Notebook: changes to an antibody Fv against a DUF3630 family protein

Target, DUF3630 family protein (bacterial): MGVDHSQSIYLPMSYELVDEVLESWCSAHQLQVSTEYKGEPVRSIQIVGARHSKIQIWVDPVSPAGIVSVHLWDYHSQRKEFSGPVDDLNTLLEEAYQLATKWLDRPKGNR
Starting design, VH and VL: VH: EVQLVESGGGLVQPGGSLRLSCAASGFTSSDSSTHWVRQAPGKGLEWVASINPDDGDTSYADSVKGRFTISADTSKNTAYLQMNSLRAEDTAVYYCARDPVGPGAPAGPFLKYWGQGTLVTVSS VL: DIQMTQSPSSLSASVGDRVTITCRASQSVGSFLAWYQQKPGKAPKLLIYSASILQSGVPSRFSGSRSGTDFTLTISSLQPEDFATYYCQQFVTVVYTFGQGTKVEIK

Modelled complex:
């Protein structure tokens, strides 16, 4: 029997259902995830492109309703949110990544 | 340990100028946007201006555009708010604030770090 | 610009009461909303970021939720130290607007 996702509907705000998927996804893209910031639990990835462009991908804890949100931010004015059931997390991460790579390819003055 | 200390407030006549400073420790200027937020006596919070240290990109509330200029000196870990053509309605406590920065910082910019504020009074 | 409308503007409640404060955005802000607590004479303090994520050190009686463009701060059992003014703030645009504030008074 695989991972029992029947608990995701009732899980408190936690990363328990996020971490396995996120670690596998980050490994596949050769990315590092930060799990702590000044004593607070986080799930954050920074991607640095050419010409010093930076993108953050940020994953929220799973909500009580079993929803996960993935945030994309260029450290300036461009932000995007991808949300869905936690079972779709890998798809949400891939969508965020594809948009991130497009943002990293932008000319510097076109933000 | 992160600390933000505002200075430069005081009493000034309408039409006058002041320069506020926000000295930071525990940050590098390149890692964090600086924001100025003001609060008139007995009133709510009003965002005023922000600067992104990576490219110097700035933004301003409509109420201060053309009169206030935000800037930063990365060598001093200090941000500034140059306030010109001051009006009575600019009377407020001015706070500086910074978003989280560095590897693993939460998606920002939400204002985690705040100074104690500096009072600007614009009065005849 | 995005308008953030808080309600109520003030309320009085007893220790132990459930308190609900609402913030409505004039257009979509996603989850890019924070809640702040401010006590008299003090700088604001971050309570909640990303609509629902509790800042470390904030008591678990505080919670945040989103339904579309409506955001709610809930204090499940009001304590005397929760006397303060509460602000929401959107950060989806570069014009970072605050709500007008909600003053919570303890009876």
């Amino acid at each position: 029997m695989g991972v029992d996702h029947s608990q995701s509907i009732y899980l408190p705000m936690s990363y328990e259902l996020v971490d396995e998927v996120l670690e596998s996804w980050c490994s596949a893209h050769q990315l590092q995830v930060s799990t702590e910031y000044k004593g607070e639990p986080v799930r954050s990835i920074q991607i640095v492109g050419a010409r010093h462009s930076k993108i953050q991908i940020w994953v929220d804890p799973v909500s009580p309703a079993g929803i996960v949100s993935v945030h994309l931010w260029d450290y300036h004015s461009q932000r995007k949110e991808f949300s869905g059931p936690v079972d779709d997390l890998n798809t949400l991460l891939e969508e965020a990544y594809q948009l991130a790579t497009k943002w990293l390819d932008r000319p510097k003055g076109n933000r | 340990e992160v600390q933000l200390v505002e200075s430069g407030g005081g009493l000034v006549q309408p039409g006058g100028s002041l320069r506020l400073s926000c000295a930071a420790s525990g940050f590098t200027s390149s890692d964090s946007s600086t924001h100025w937020v003001r609060q008139a006596p007995g009133k709510g919070l009003e965002w005023v201006a922000s600067i992104n240290p990576d490219d110097g990109d700035t933004s301003y509330a409509d109420s201060v555009k053309g009169r206030f200029t935000i800037s930063a000196d990365t060598s001093k870990n200090t941000a500034y708010l140059q306030m010109n053509s001051l009006r009575a309605e600019d009377t407020a406590v001015y706070y500086c604030a910074r978003d989280p920065v560095g590897p693993g910082a939460p998606a920002g910019p939400f204002l985690k770090y705040w100074g104690q504020g500096t009072l600007v009074t614009v009065s005849s | 610009d995005i308008q953030m409308t808080q309600s109520p503007s003030s309320l009085s409640a007893s220790v132990g009461d459930r308190v609900t404060i609402t913030c409505r955005a004039s257009q979509s802000v996603g989850s890019f909303l924070a809640w702040y607590q401010q006590k008299p004479g003090k700088a604001p303090k971050l309570l909640i970021y990303s609509a629902s994520i509790l800042q470390s050190g904030v008591p678990s009686r505080f919670s945040g939720s989103r339904s579309g463009t409506d955001f709610t701060l809930t204090i499940s059992s009001l304590q005397p130290e929760d006397f303060a003014t509460y602000y929401c703030q959107q950060f989806v645009t570069v014009v970072y607007t605050f709500g007008q504030g909600t003053k919570v008074e303890i009876k």

Structures and binding outcomes alike are predictions computed from modelled complexes of the target and the Fv, not measurements. Residues are counted sequentially along each chain.

1. The first design made two changes to the start, D54E in CDR-H2 of VH and S50V in CDR-L2 of VL. By the model it was about as likely to bind as the start, which stayed the best design so far. VH D54E kept the negative charge and lengthened the side chain; VL S50V replaced a small polar side chain with a greasy one. Neither the start nor this design settled into a pose the model was sure of, so no contact can be credited or blamed at either position.

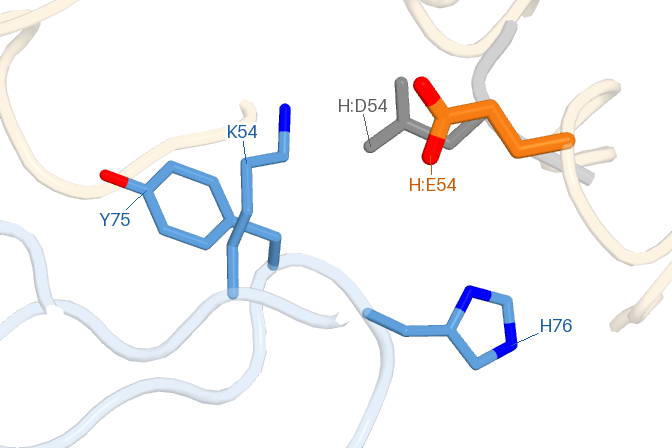
Close-up of VH D54E near target K54, Y75 and H76, with the old side chain in gray, the new one in orange and the target's residues in blue. Throughout, dashed lines are the polar contacts of just the one model drawn; the text counts only contacts that most of the models share.

2. The next design changed one residue of CDR-L1, VL G30E. Predicted binding was stronger, and the change was carried forward. The start offered no reliable contacts for comparison, but with E30 in place the model showed a salt bridge to the target's K80. Glycine has no side chain to offer there, whereas glutamate brings a negative charge to a lysine, which probably helped. The fit was not perfect, since E30 also lay close to the target's E81, which carries the same charge.

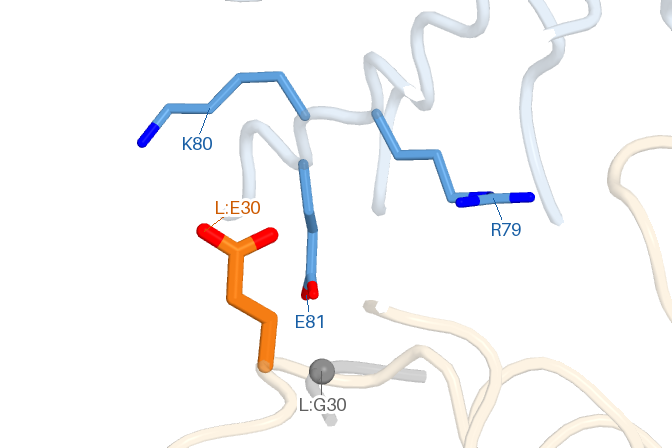
Close-up of VL G30E near target R79, K80 and E81.

3. The same position was changed again, VL E30Y. Predicted affinity was essentially unchanged, so E30 stayed in the best design so far. Y30 gave up the salt bridge to the target's K80, and with it the crowding of like charges, and lay against the target's E81 instead. Elsewhere, VH D54 gained a salt bridge to the target's K54 and VL F32 packed on H71, while VL Y96 lost its hydrogen bond to R79. An aromatic ring may have made up here for the lost charge pairing, with these other shifts contributing.

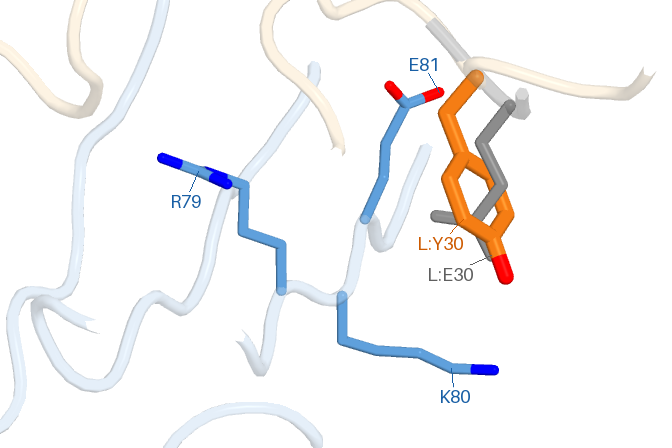
Close-up of VL E30Y near target R79, K80 and E81.

4. Attention moved to CDR-H3 with VH V101H. The model expected this to enhance affinity, and H101 joined E30 in the best design so far. V101 had touched the target only through its backbone, by a hydrogen bond to Y37. H101 lost that bond but set its side chain against the target's W73 and Y75. An aromatic, partly polar ring plausibly suits those two aromatic residues better than valine did. The target's K54 changed partners, from VH D31 to VH D54, and VL Y96 lost its hydrogen bond to R79, so the gain came despite some losses.

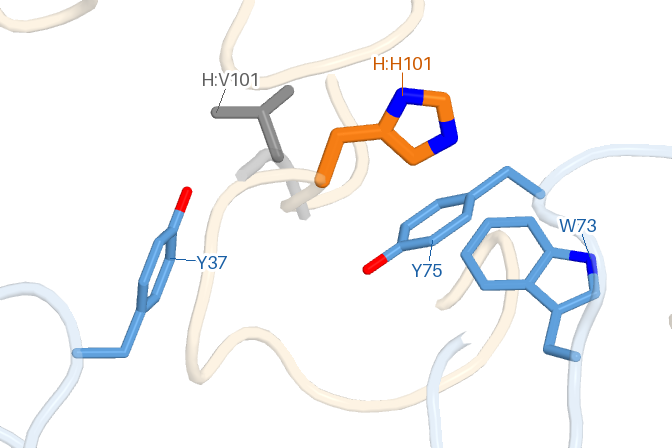
Close-up of VH V101H near target Y37, W73 and Y75.

5. Two changes were then made together, VH H101I in CDR-H3 and VL F91D in CDR-L3. This design was less likely to bind, by the model, and neither change was kept. The contacts do not explain why. I101 still packed on the target's W73 and Y75 and regained the backbone hydrogen bond to Y37; D91 kept the backbone hydrogen bond to R79 and added a salt bridge to it. The loss of one or both aromatic rings may have mattered, but the pair cannot be separated.

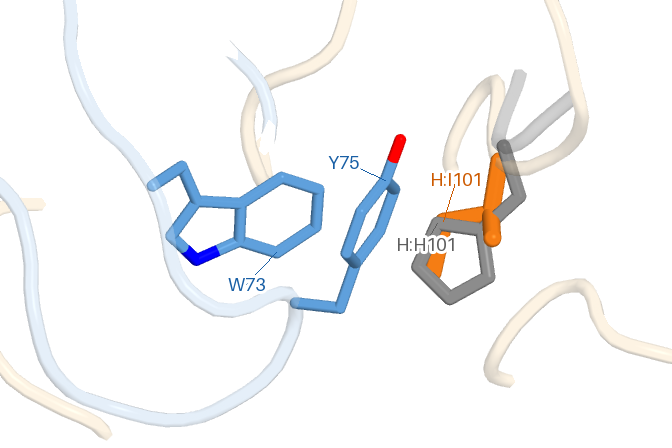
Close-up of VH H101I near target W73 and Y75.

6. Another pair followed, VH D55A in CDR-H2 and VL S31N in CDR-L1. Predicted binding was far weaker, and the best design so far was left alone. Before the changes, D55 made a hydrogen bond to the target's H76, packed on K108 and formed a salt bridge with R111, while VL S31 made a hydrogen bond to E81. Afterwards the model had no dependable pose, and none of these contacts could be relied on. Alanine cannot replace the negative charge of D55 beside basic residues, which may account for part of the damage, but the share due to S31N is unknown.

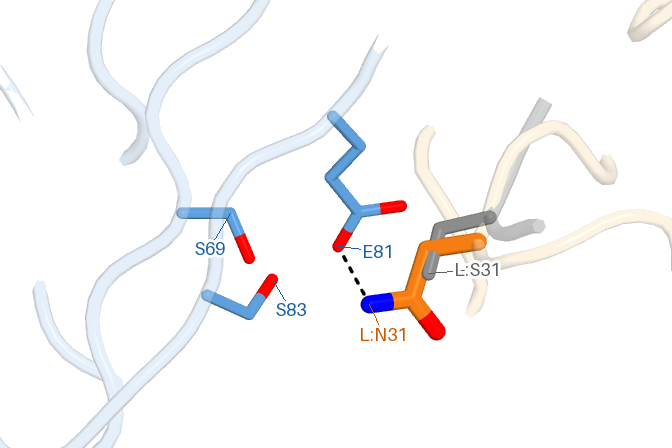
Close-up of VL S31N near target S69, E81 and S83.

7. A single change in CDR-H3 came next, VH P109G. Predicted affinity increased, and G109 was carried forward. The residue itself had only a marginal contact with the target's R79 before and after. The differences lay nearby: VH G108 gained a backbone hydrogen bond to R79, and VL I53 came to rest on S63. Glycine is smaller and more flexible than proline, so it may have let the loop settle closer to R79.

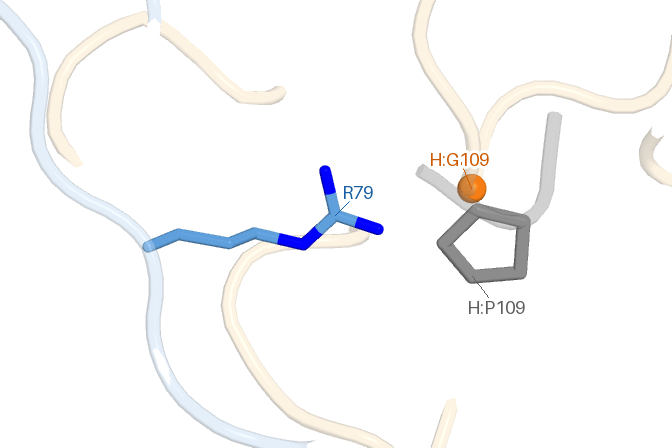
Close-up of VH P109G near target R79.

8. The next design paired VH D57E in CDR-H2 with VL S31G in CDR-L1. By the model it was more likely to bind, and both changes entered the best design so far. D57 had no lasting contact with the target; E57, with the same charge on a longer side chain, made a hydrogen bond to H76. At VL 31 the hydrogen bond to the target's E81 came from the backbone, and glycine preserved it. VL E30 also packed on K80. The extra reach of E57 is a likely contributor, but the two changes were never tried apart.

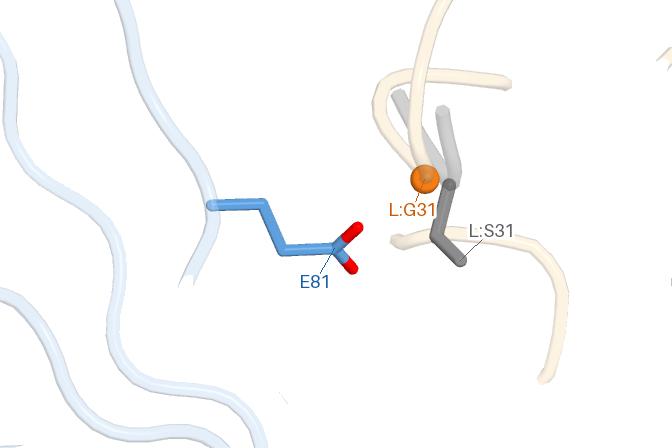
Close-up of VL S31G near target E81.

9. In CDR-H1, VH S33F was tried. It left predicted binding about where it was, and S33 was retained. The serine had no steady contact with the target, whereas F33 packed on W73. In exchange, VH D31 lost its backbone hydrogen bond to Y37 and its salt bridge with K38, and VH N52 lost its hydrogen bond to H76. The new aromatic contact may simply have been cancelled by the polar ones that disappeared.

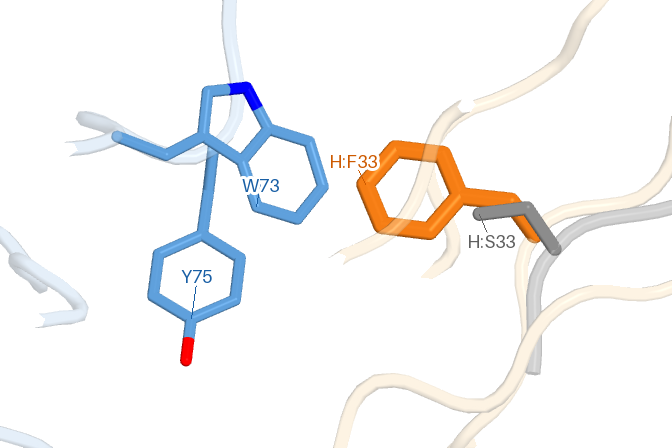
Close-up of VH S33F near target W73 and Y75.

10. A larger side chain was placed in CDR-H3 with VH A105R. The model expected it to reduce affinity, and A105 was kept. A105 packed on the target's Y37 and made backbone hydrogen bonds to S44 and Q56; R105 did all of this too. The only recorded loss was VH D31's backbone hydrogen bond to Y37. The probable problem is size and charge, a long basic side chain where a small nonpolar one had sat against Y37.

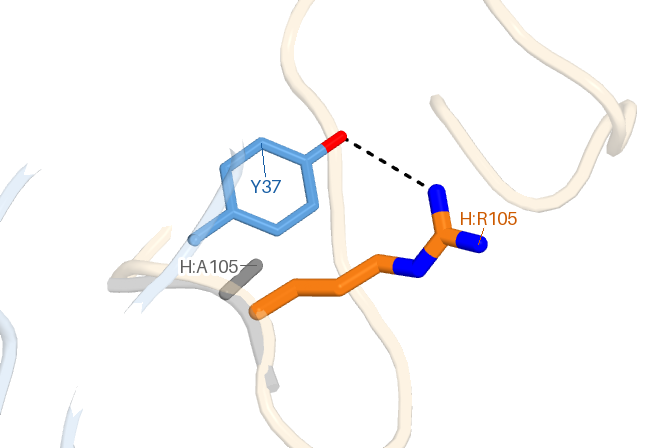
Close-up of VH A105R near target Y37.

11. VH G109P put proline back at a position already changed once. Predicted binding was weaker, and G109 remained. P109 packed more fully on the target's R79, and VH K112 packed on E40, yet VH G108 lost its backbone hydrogen bond to R79 and VL E30 no longer packed on K80. This agrees with the earlier comparison: proline's stiffness probably costs the loop more than its own contact returns.

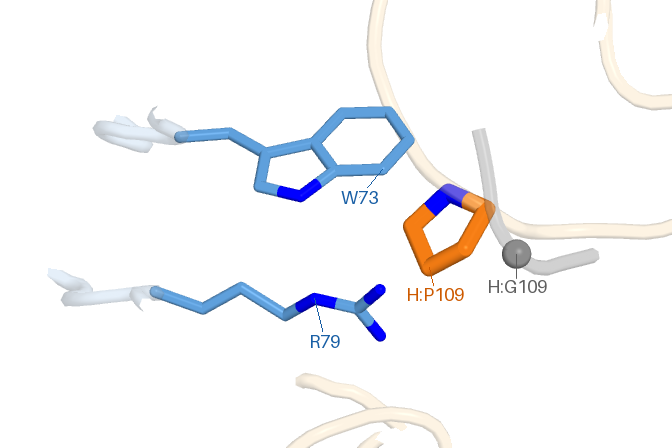
Close-up of VH G109P near target W73 and R79.

12. Position 105 was revisited with VH A105N. Predicted affinity decreased, and the alanine stayed. N105 still packed on the target's Y37 and kept its backbone hydrogen bond to Q56, but lost the one to S44. VH D55 gained packing and a hydrogen bond at H76, while VH E57 lost its hydrogen bond there and VH D31 lost its contacts with Y37 and K38. Asparagine is uncharged and shorter than arginine, so added size and polarity, rather than charge alone, seem unwelcome.

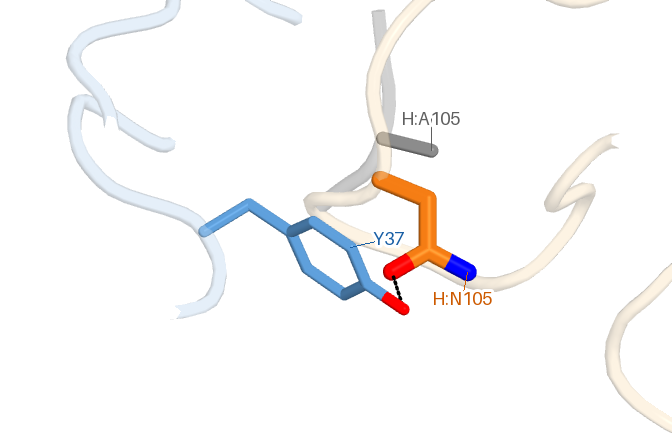
Close-up of VH A105N near target Y37.

13. In CDR-L2, VL Q55Y was tested. By the model this design was neither more nor less likely to bind, and Q55 was kept. Q55 made a hydrogen bond to the target's E40; Y55 packed on E40 instead. VH H101 gained a backbone hydrogen bond to Q46, but VH P103 stopped packing on Q46, and VH D31 lost its contacts with Y37 and K38. One kind of contact with E40 seems to have stood in for the other.

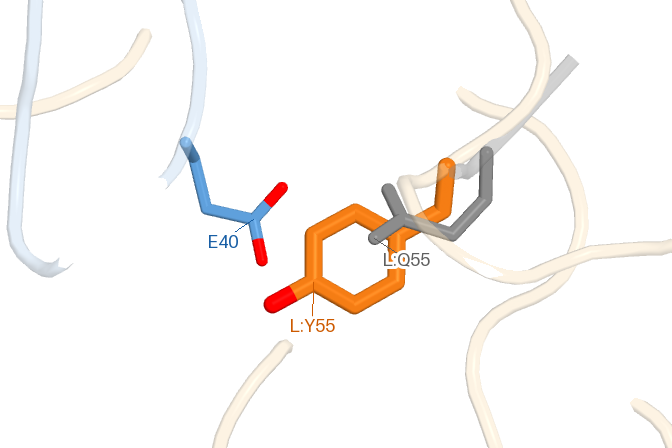
Close-up of VL Q55Y near target E40.

14. The neighbouring VL I53T, also in CDR-L2, was tried next. Predicted affinity barely moved, and I53 was retained. I53 packed on the target's M13, D60 and P61; the smaller, more polar T53 kept only P61. VL F91 gained packing on R79, while VH D31 lost its contacts with Y37 and K38 and VH E57 its hydrogen bond to H76. The added contact with R79 may have offset part of this, but the contacts alone would have suggested a loss.

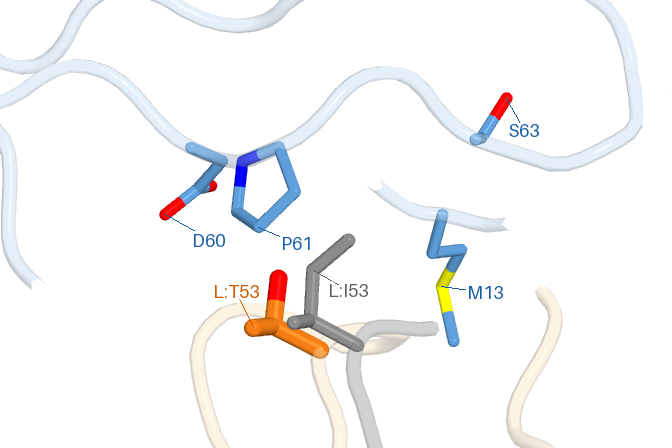
Close-up of VL I53T near target M13, D60, P61 and S63.

The best design overall was the one from the eighth trial, carrying VH D57E, V101H and P109G with VL G30E and S31G. Its predicted binding was far stronger than the start's, and its modelled pose was confident.

Final design, VH and VL: VH: EVQLVESGGGLVQPGGSLRLSCAASGFTSSDSSTHWVRQAPGKGLEWVASINPDDGETSYADSVKGRFTISADTSKNTAYLQMNSLRAEDTAVYYCARDPHGPGAPAGGFLKYWGQGTLVTVSS VL: DIQMTQSPSSLSASVGDRVTITCRASQSVEGFLAWYQQKPGKAPKLLIYSASILQSGVPSRFSGSRSGTDFTLTISSLQPEDFATYYCQQFVTVVYTFGQGTKVEIK

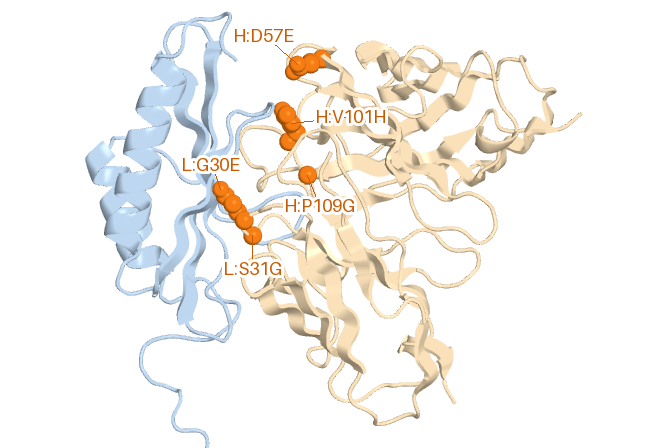
The whole final complex, with the target in pale blue, the binder in pale orange and the side chains that differ from the start shown as orange spheres.

For this target, the predictions favor a CDR-H3 that places small and nonpolar residues against Y37, V42 and W58, with an aromatic side chain near W73 and Y75. At VH 105 alanine was preferred to both arginine and asparagine, so bulk and polarity are best avoided there. At VH 101 histidine was preferred to valine; isoleucine did worse only alongside VL F91D, so its own effect is open. At VH 109 glycine was preferred to proline in both directions.

The target's basic residues favor acidic partners: VL E30 for K80, VH D31 for K38 and VH D54 for K54. Charge is not the only answer, since tyrosine matched glutamate at VL 30, and the D31 contacts were lost in several designs without a predicted penalty. In CDR-H2, E57 reaching H76 looks useful and removing D55 looks risky, but both were tested only in pairs. The same doubt covers VL 31, where glycine appeared in a favored pair and asparagine in a strongly disfavored one. VL 53 and 55 tolerated the single substitutions tried, so they look like poor places to seek large gains.